The target was the prolyl-tRNA editing protein ProX from the Asgard group.

Target sequence: MEPALAAWLEENGVEYKIHTHPAVFTAAEAKIHCSHIPGLHCKNLFLKEKDTENFYLVTIPADQRLDIKSLRSKLKSAHLTFANEEDLEKYLGLTKGAVSPLGLVNDKTNKVVIVLEEIVWEANKVTFHPNINTKTLELSKDSFHRFIKNTGNRLLVLDL

Starting minibinder sequence: GAYERELRRRAREMIEKEGVRNEDDFRDAVMDLYEELMFEPEFTLSFEELFALAREVWDEMNQ

A model of the two together, with the target as the first chain:
């Protein structure tokens, strides 16, 4: 975990457990190496409204598929696209394959709208990779809620 | 290559499964396809590259 992320979490009173495991590149590997880790495993999609600078970081359970038509309707957005690698670095300070809400600490202008599936927001525990695929951060509900609120980004909790 | 043929097969399946009739349906189908593929280790295309590949498939389906 990056020292800057760790410092931010401590400064904001966000408690976590950290788990170390073999590198995980796929859902199948995650099942083998991470399934003993308590909490909801999530996947994270960095999207934007096409031809705009309106960005959404969408977090859903790892085994759930995103219904793009439903999402567009609920956001009342024009067509969506995936944000590119330049946008990912610019707004979240992350690389492809490392997307998580933890990158929101790098969104200095609070540009990114946080979109959470209701199941994720209500989960007793959630897990994310903290910019490295050999580690998993475990956050309680209260810690995750504190993290999200302390980012200052706009939050939408949706039934996706 | 064999992987490209697999990608084209999966694009065809997604286009058929979602009942793509127009450009809006097509974009949504490719977004859904990209979400499926982006977490697979062999997949290296950008969204734009996948979109172009899927458009070739859809054009062939409409011949």
């Amino acid at each position: 975990m990056e020292p800057a992320l760790a410092a931010w979490l401590e400064e904001n009173g966000v408690e976590y457990k950290i788990h170390t495991h073999p590198a995980v590149f796929t859902a199948a590997e995650a099942k083998i190496h991470c399934s003993h880790i308590p909490g909801l495993h999530c996947k994270n999609l960095f999207l934007k409204e096409k031809d705009t600078e309106n960005f959404y970081l969408v977090t859903i359970p790892a085994d759930q598929r995103l219904d793009i038509k439903s999402l567009r309707s609920k956001l009342k957005s024009a067509h969506l696209t995936f944000a590119n690698e330049e946008d990912l670095e610019k707004y979240l300070g992350l690389t492809k394959g490392a997307v998580s809400p933890l990158g929101l600490v790098n969104d200095k202008t609070n540009k990114v709208v946080i979109v959470l599936e209701e199941i994720v927001w209500e989960a007793n525990k959630v897990t994310f990779h903290p910019n490295i695929n050999t580690k998993t951060l475990e956050l309680s509900k209260d810690s995750f809620h504190r993290f999200i609120k302390n980012t200052g980004n706009r939050l939408l909790v949706l039934d996706l | 290559g064999a992987y490209e043929r697999e990608l084209r097969r999966r694009a065809r399946e997604m286009i058929e499964k979602e009942g793509v009739r127009n450009e809006d349906d097509f974009r949504d189908a490719v977004m859904d396809l990209y979400e499926e593929l982006m977490f697979e280790p062999e997949f290296t295309l950008s969204f734009e590259e996948l979109f172009a590949l899927a458009r070739e498939v859809w054009d062939e389906m409409n011949q």

All structures and outcomes described here were computed, and none was verified in the laboratory.

Round one combined E35R and P41F. The binder's Glu35, in helix 2, formed salt bridges with the target's Lys43 and Arg65, lay against Leu45 and hydrogen-bonded to the Leu66 backbone, while its loop residue Pro41 touched the target's Thr26. The pair was predicted to weaken binding greatly. No reliable pose emerged, plausibly because arginine brought positive charge to an already positive site, although P41F may have contributed.

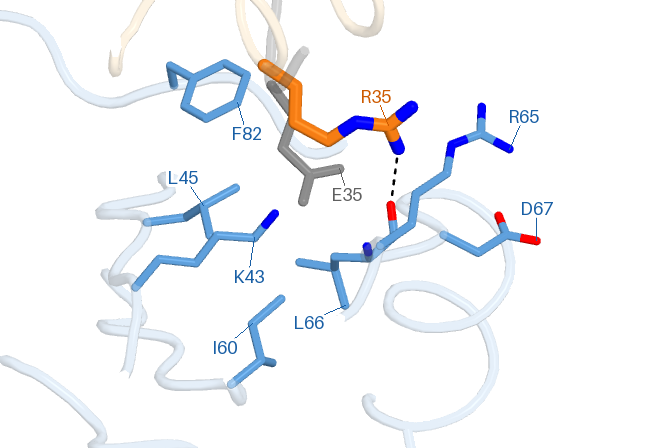
E35R near the target's Lys43, Leu45, Arg65 and Leu66, with the old side chain gray, the new one orange and target residues blue. Only one of the repeated predictions is pictured each time, with dashes for its possible hydrogen bonds; some don't hold up in repeat predictions, and the text doesn't count them.

Round two returned to the starting design with D25F and E35Y, replacing Glu35 and another helix 2 acid, Asp25, which paired with the target's Lys69. The predicted effect was strongly negative. The binder could not be placed with confidence, perhaps because neutral rings could not reproduce the charge pairing.

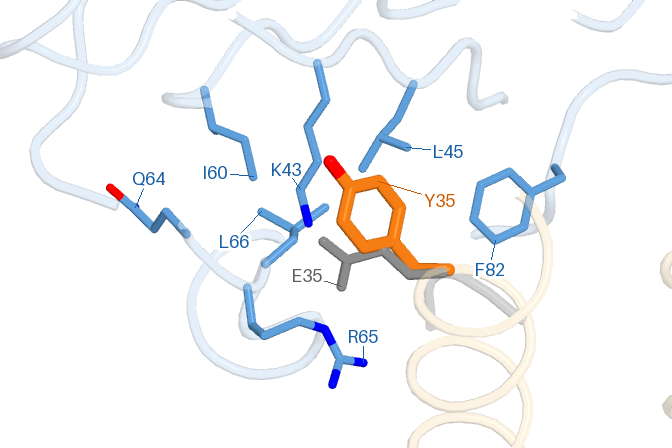
E35Y laid onto the earlier pose, beside the target's Lys43, Arg65 and Leu66.

In round three, M31V and F47Y altered two hydrophobic residues of the binder. Met31 in helix 2 rested against the target's Ile68, Leu80, Thr81 and Phe82, and Phe47 in helix 3 met Phe82. Together they were predicted to strengthen binding, and this became the best design so far. Val31 kept Ile68 and Phe82, while Tyr47 reached Thr81 as well as Phe82. The binder's Asp28 also gained contact with Ile68, and its Glu36 formed a salt bridge with Arg65. The helices may have seated better, but neither replacement could be credited alone.

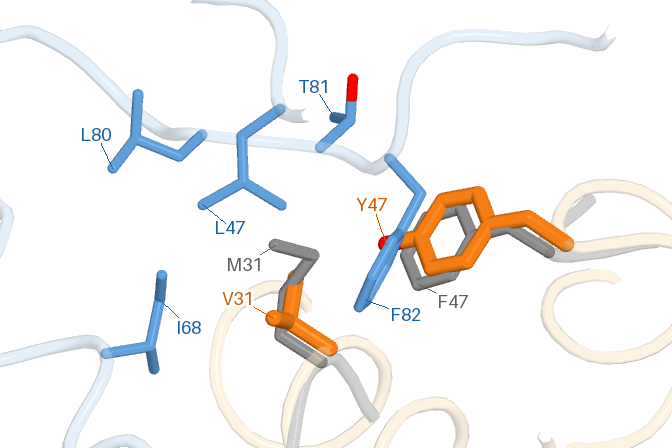
M31V and F47Y with the target's Ile68, Leu80, Thr81 and Phe82.

Round four introduced D24E and D25S in helix 2, where Asp24 hydrogen-bonded to the target's His79 and Asp25 paired with Lys69. A large predicted loss followed. The binder adopted a different pose, and neither new residue held a lasting contact. Lengthening one acid and removing the other may have loosened this end of the helix.

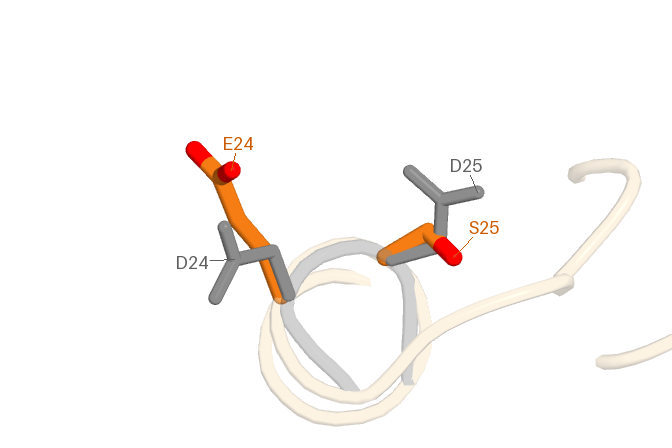
D24E and D25S, with the old binder laid onto the new pose and no target residue close enough to draw.

Round five paired V31F with E36P. The binder's Val31 touched the target's Ile68 and Phe82, and Glu36, also in helix 2, bridged to Arg65. The replacements were predicted to be tolerated, with no clear change, and were not kept. Phe31 extended to the target's Leu47 and Leu66, Pro36 merely leaned on Arg65, and the binder's Asp25 lost its bridge to Lys69. Extra hydrophobic contact may have offset the lost charge pairs and proline's usual cost in a helix.

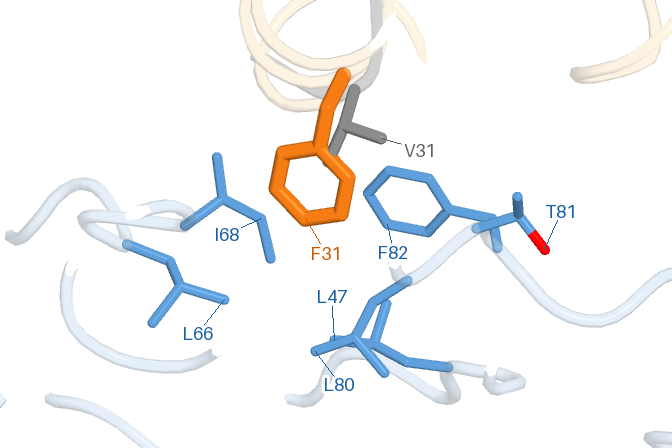
V31F among the target's Leu47, Leu66, Ile68 and Phe82.

Round six tested Y47N alone, removing the binder ring that lay across the target's Thr81 and Phe82. This was predicted to weaken binding. Asn47 hydrogen-bonded to Thr81 but left Phe82, which the binder's Glu35 now touched. A small polar group was apparently a poor substitute for an aromatic surface.

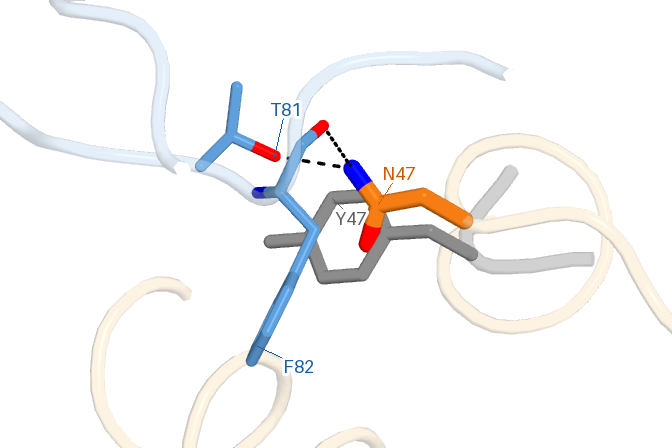
Y47N beside the target's Thr81 and Phe82.

D24L and E35F made up round seven, replacing the binder's contact with the target's His79 and its bridges to Lys43 and Arg65. They were predicted to be severely damaging. No dependable pose remained, possibly because neither hydrophobic side chain could supply the polar bonds of the acid it replaced.

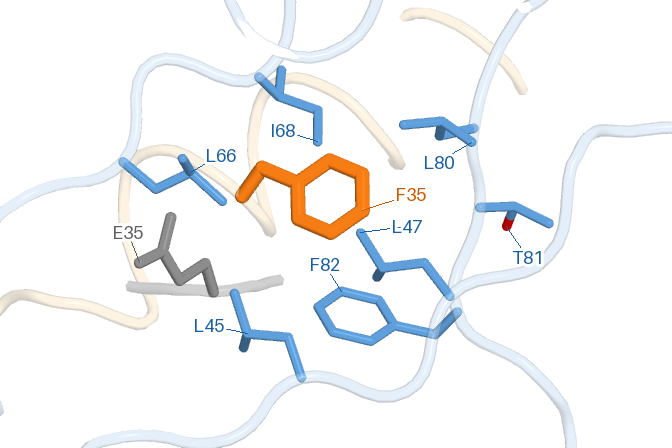
E35F with the target's Leu45, Leu66, Ile68 and Phe82.

Round eight brought E36V and M38F to helix 2. Glu36 paired with the target's Arg65, and Met38 nestled against Leu45 and Phe82. Binding was predicted to weaken sharply. Val36 still touched Arg65, but Phe38 met Lys96 instead of the hydrophobic pair, and the binder's Phe39 lost Leu45. Since removing the Glu36 bridge had been tolerated in round five, the ring was the likelier cause.

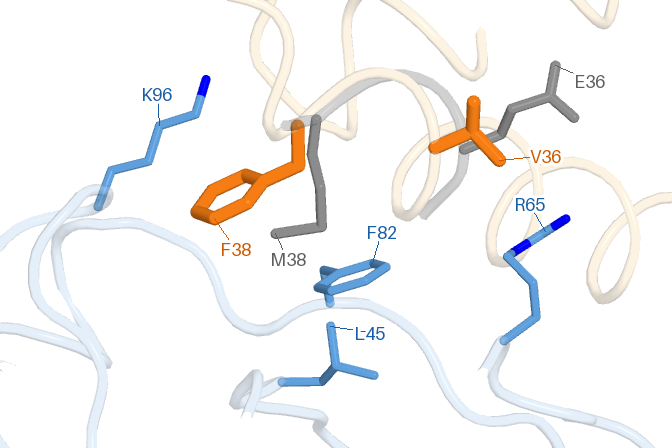
E36V and M38F near the target's Leu45, Arg65, Phe82 and Lys96.

In round nine, D28K reversed the charge of a helix 2 residue that touched the target's Ile68 and Lys69 and formed a salt bridge with Arg72. The result was a large predicted loss. The pose became uncertain, probably because lysine both removed the bridge and faced repulsion from Lys69 and Arg72.

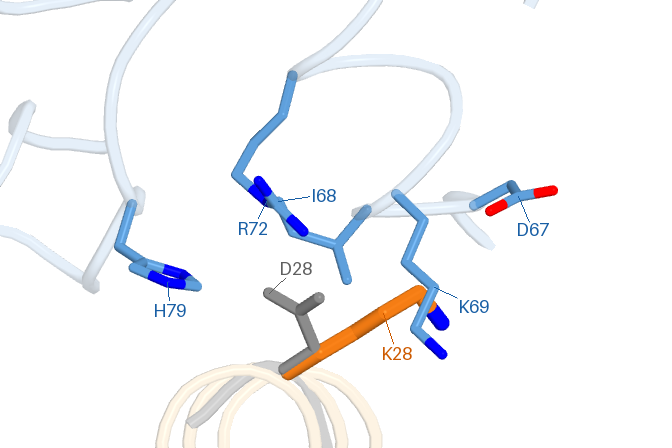
D28K laid onto the earlier pose, near the target's Ile68, Lys69 and Arg72.

Round ten combined R27E and E36G. The binder's Arg27, in helix 2, lay against the target's His79 and the like-charged Lys50, while Glu36 paired with Arg65. The predicted effect was neutral, and the best design so far was retained. Glu27 formed a salt bridge with Lys50 but left His79, and Gly36 only grazed Arg65. The gained and lost interactions may have cancelled.

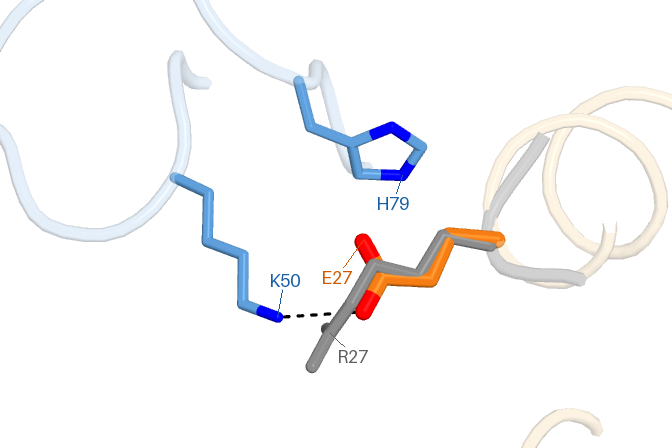
R27E beside the target's Lys50 and His79.

Round eleven revisited the binder's Tyr47, in contact with the target's Thr81 and Phe82, through Y47T. The predicted effect was negative. Thr47 kept only Phe82, and the binder's Phe39 slipped off Leu45. As with asparagine, the short side chain probably covered too little of this target strand.

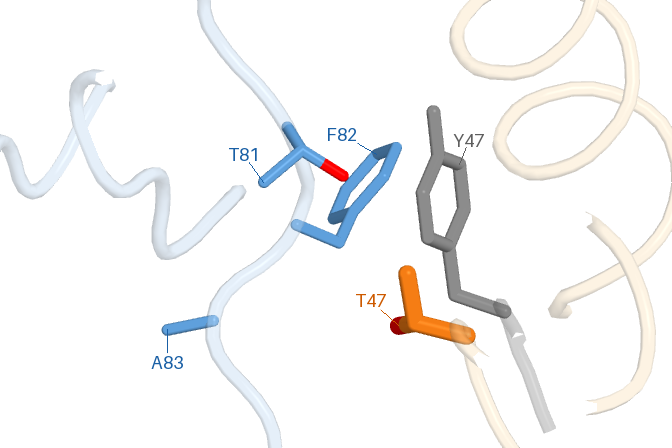
Y47T with the target's Thr81, Phe82 and Ala83.

Round twelve applied M38F by itself to the binder methionine lying against the target's Leu45 and Phe82. It was predicted to be highly damaging. No trustworthy pose was found, so the ring could account for round eight without E36V. The site seemed to suit a slender, flexible chain better than a broad, rigid one.

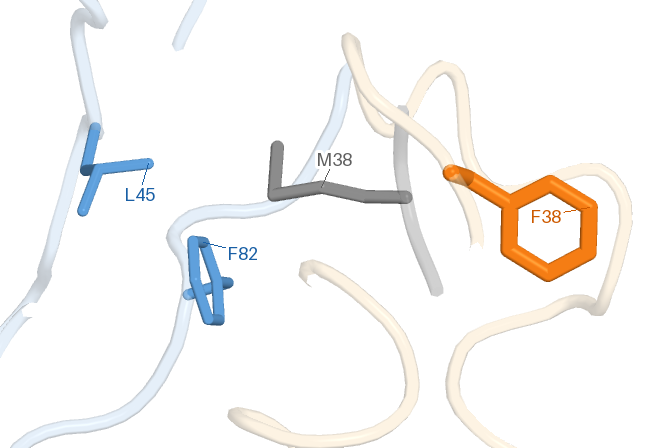
M38F laid onto the earlier pose, beside the target's Leu45 and Phe82.

Round thirteen made R27I and D28L. The binder's Arg27 touched the target's Lys50 and His79, and Asp28 met Ile68, Lys69 and Arg72. The predicted loss was large. Ile27 preserved the old contacts, but Leu28 kept only Lys69, and the bridges made by the binder's Asp25 and Glu36 also disappeared. Taken with D28K, this suggested a need for the acid at position 28, though R27I was not tested separately.

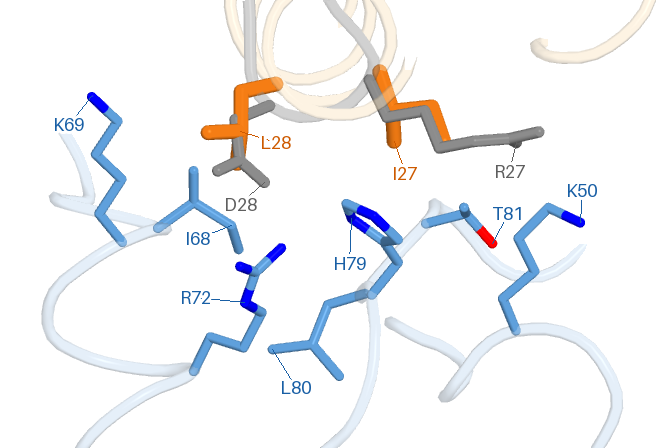
R27I and D28L near the target's Lys50, Lys69, Arg72 and His79.

Round fourteen joined G1S, at a binder terminus with no stable target contact, to R27Y, at the arginine facing the target's Lys50 and His79. The pair was predicted to be advantageous and became the best design so far. Ser1 made no lasting contact, while Tyr27 touched Lys50, His79 and Thr81, and the binder's Phe39 lost Leu45. Exchanging a repelled charge for a flat ring was a plausible explanation, but a contribution from G1S could not be excluded.

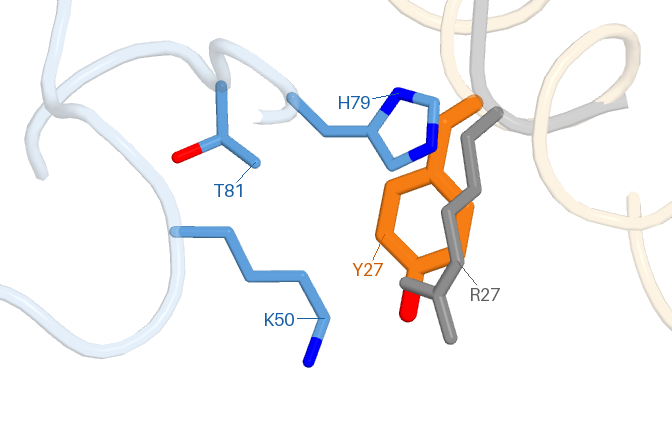
R27Y against the target's Lys50, His79 and Thr81.

In round fifteen, D32S changed a helix 2 residue that shared a backbone hydrogen bond with the target's Arg65. It gave a predicted gain and was carried forward. Ser32 kept that bond, and the binder's Asp28 acquired a salt bridge with Lys69. Aspartate had formed no salt bridge at position 32, so a smaller, neutral residue may have let the neighbouring acids settle more favourably.

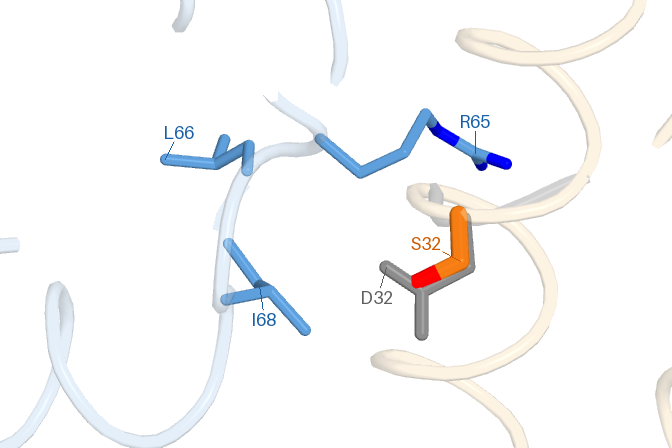
D32S near the target's Arg65, Leu66 and Ile68.

Round sixteen combined E35Y with E48K. The binder's Glu35 still bridged the target's Lys43 and Arg65, whereas Glu48 in helix 3 only brushed Asn84. The predicted effect was heavily negative. Tyr35 lay against Lys43, Leu45, Ile60, Arg65 and Leu66 and hydrogen-bonded to the Gln64 backbone, while Lys48 had no persistent partner. The Asp28 bridge to Lys69 and the Ser32 bond to Arg65 were lost. Broad contact apparently could not replace charge pairing, although E48K may have shared the cost.

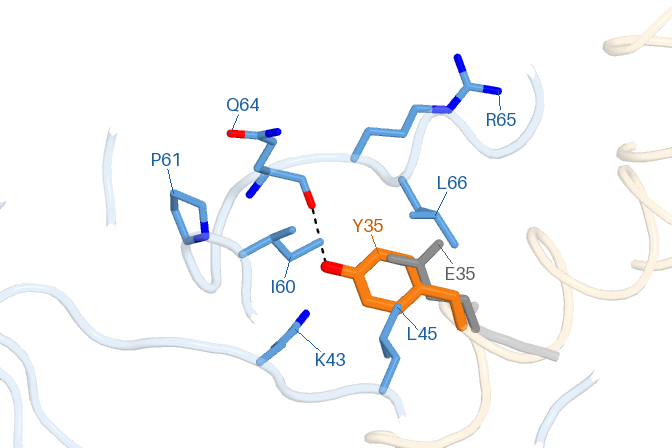
E35Y among the target's Lys43, Ile60, Gln64 and Arg65.

Round seventeen used E35L alone, replacing the binder acid held by the target's Lys43, Arg65 and Leu66 backbone. It was predicted to weaken binding greatly. Leu35 touched Leu45, Leu66 and Phe82 but made none of glutamate's polar bonds, and the same Asp28 and Ser32 interactions vanished. This pointed to the carboxylate as the likely missing element in every variant at position 35.

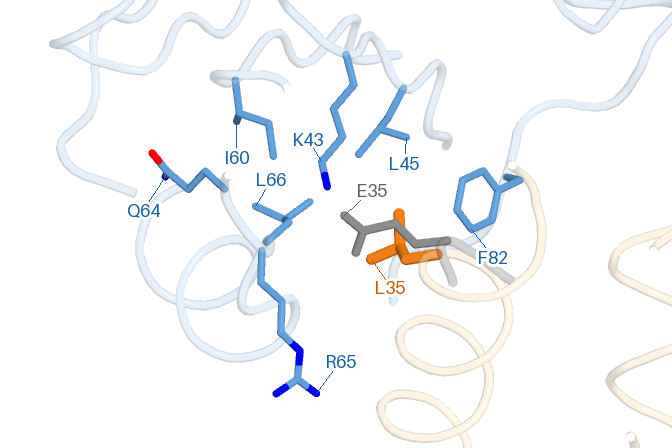
E35L with the target's Lys43, Leu45, Leu66 and Phe82.

The best design overall came from round fifteen and carried G1S, R27Y, M31V, D32S and F47Y. Its modelled interface was confident, and it was predicted to bind far more strongly than the start.

Final sequence: SAYERELRRRAREMIEKEGVRNEDDFYDAVVSLYEELMFEPEFTLSYEELFALAREVWDEMNQ

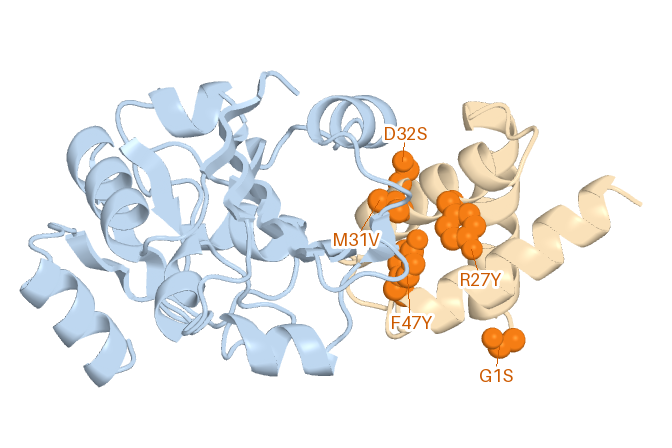
The final complex, with the target pale blue, the binder pale orange and side chains that differ from the start as orange spheres.

The predictions favoured a binder whose helix 2 offered acids to the target's basic residues: Glu35 to Lys43 and Arg65, and Asp28 to Lys69 and Arg72. Asp24 and Asp25, facing His79 and Lys69, also looked worth keeping, though they were changed only in pairs of replacements. Around the target's Phe82, the preferred binder residues were hydrophobic valine at 31, flexible methionine at 38 and aromatic tyrosine at 47, with Tyr34 present but untested. The best design also had a neutral ring at 27, facing Lys50 and His79, and a small serine at 32, while position 36 appeared permissive. The predictions argued against positive or hydrophobic residues at 28 and 35, phenylalanine at 38 and short polar side chains at 47.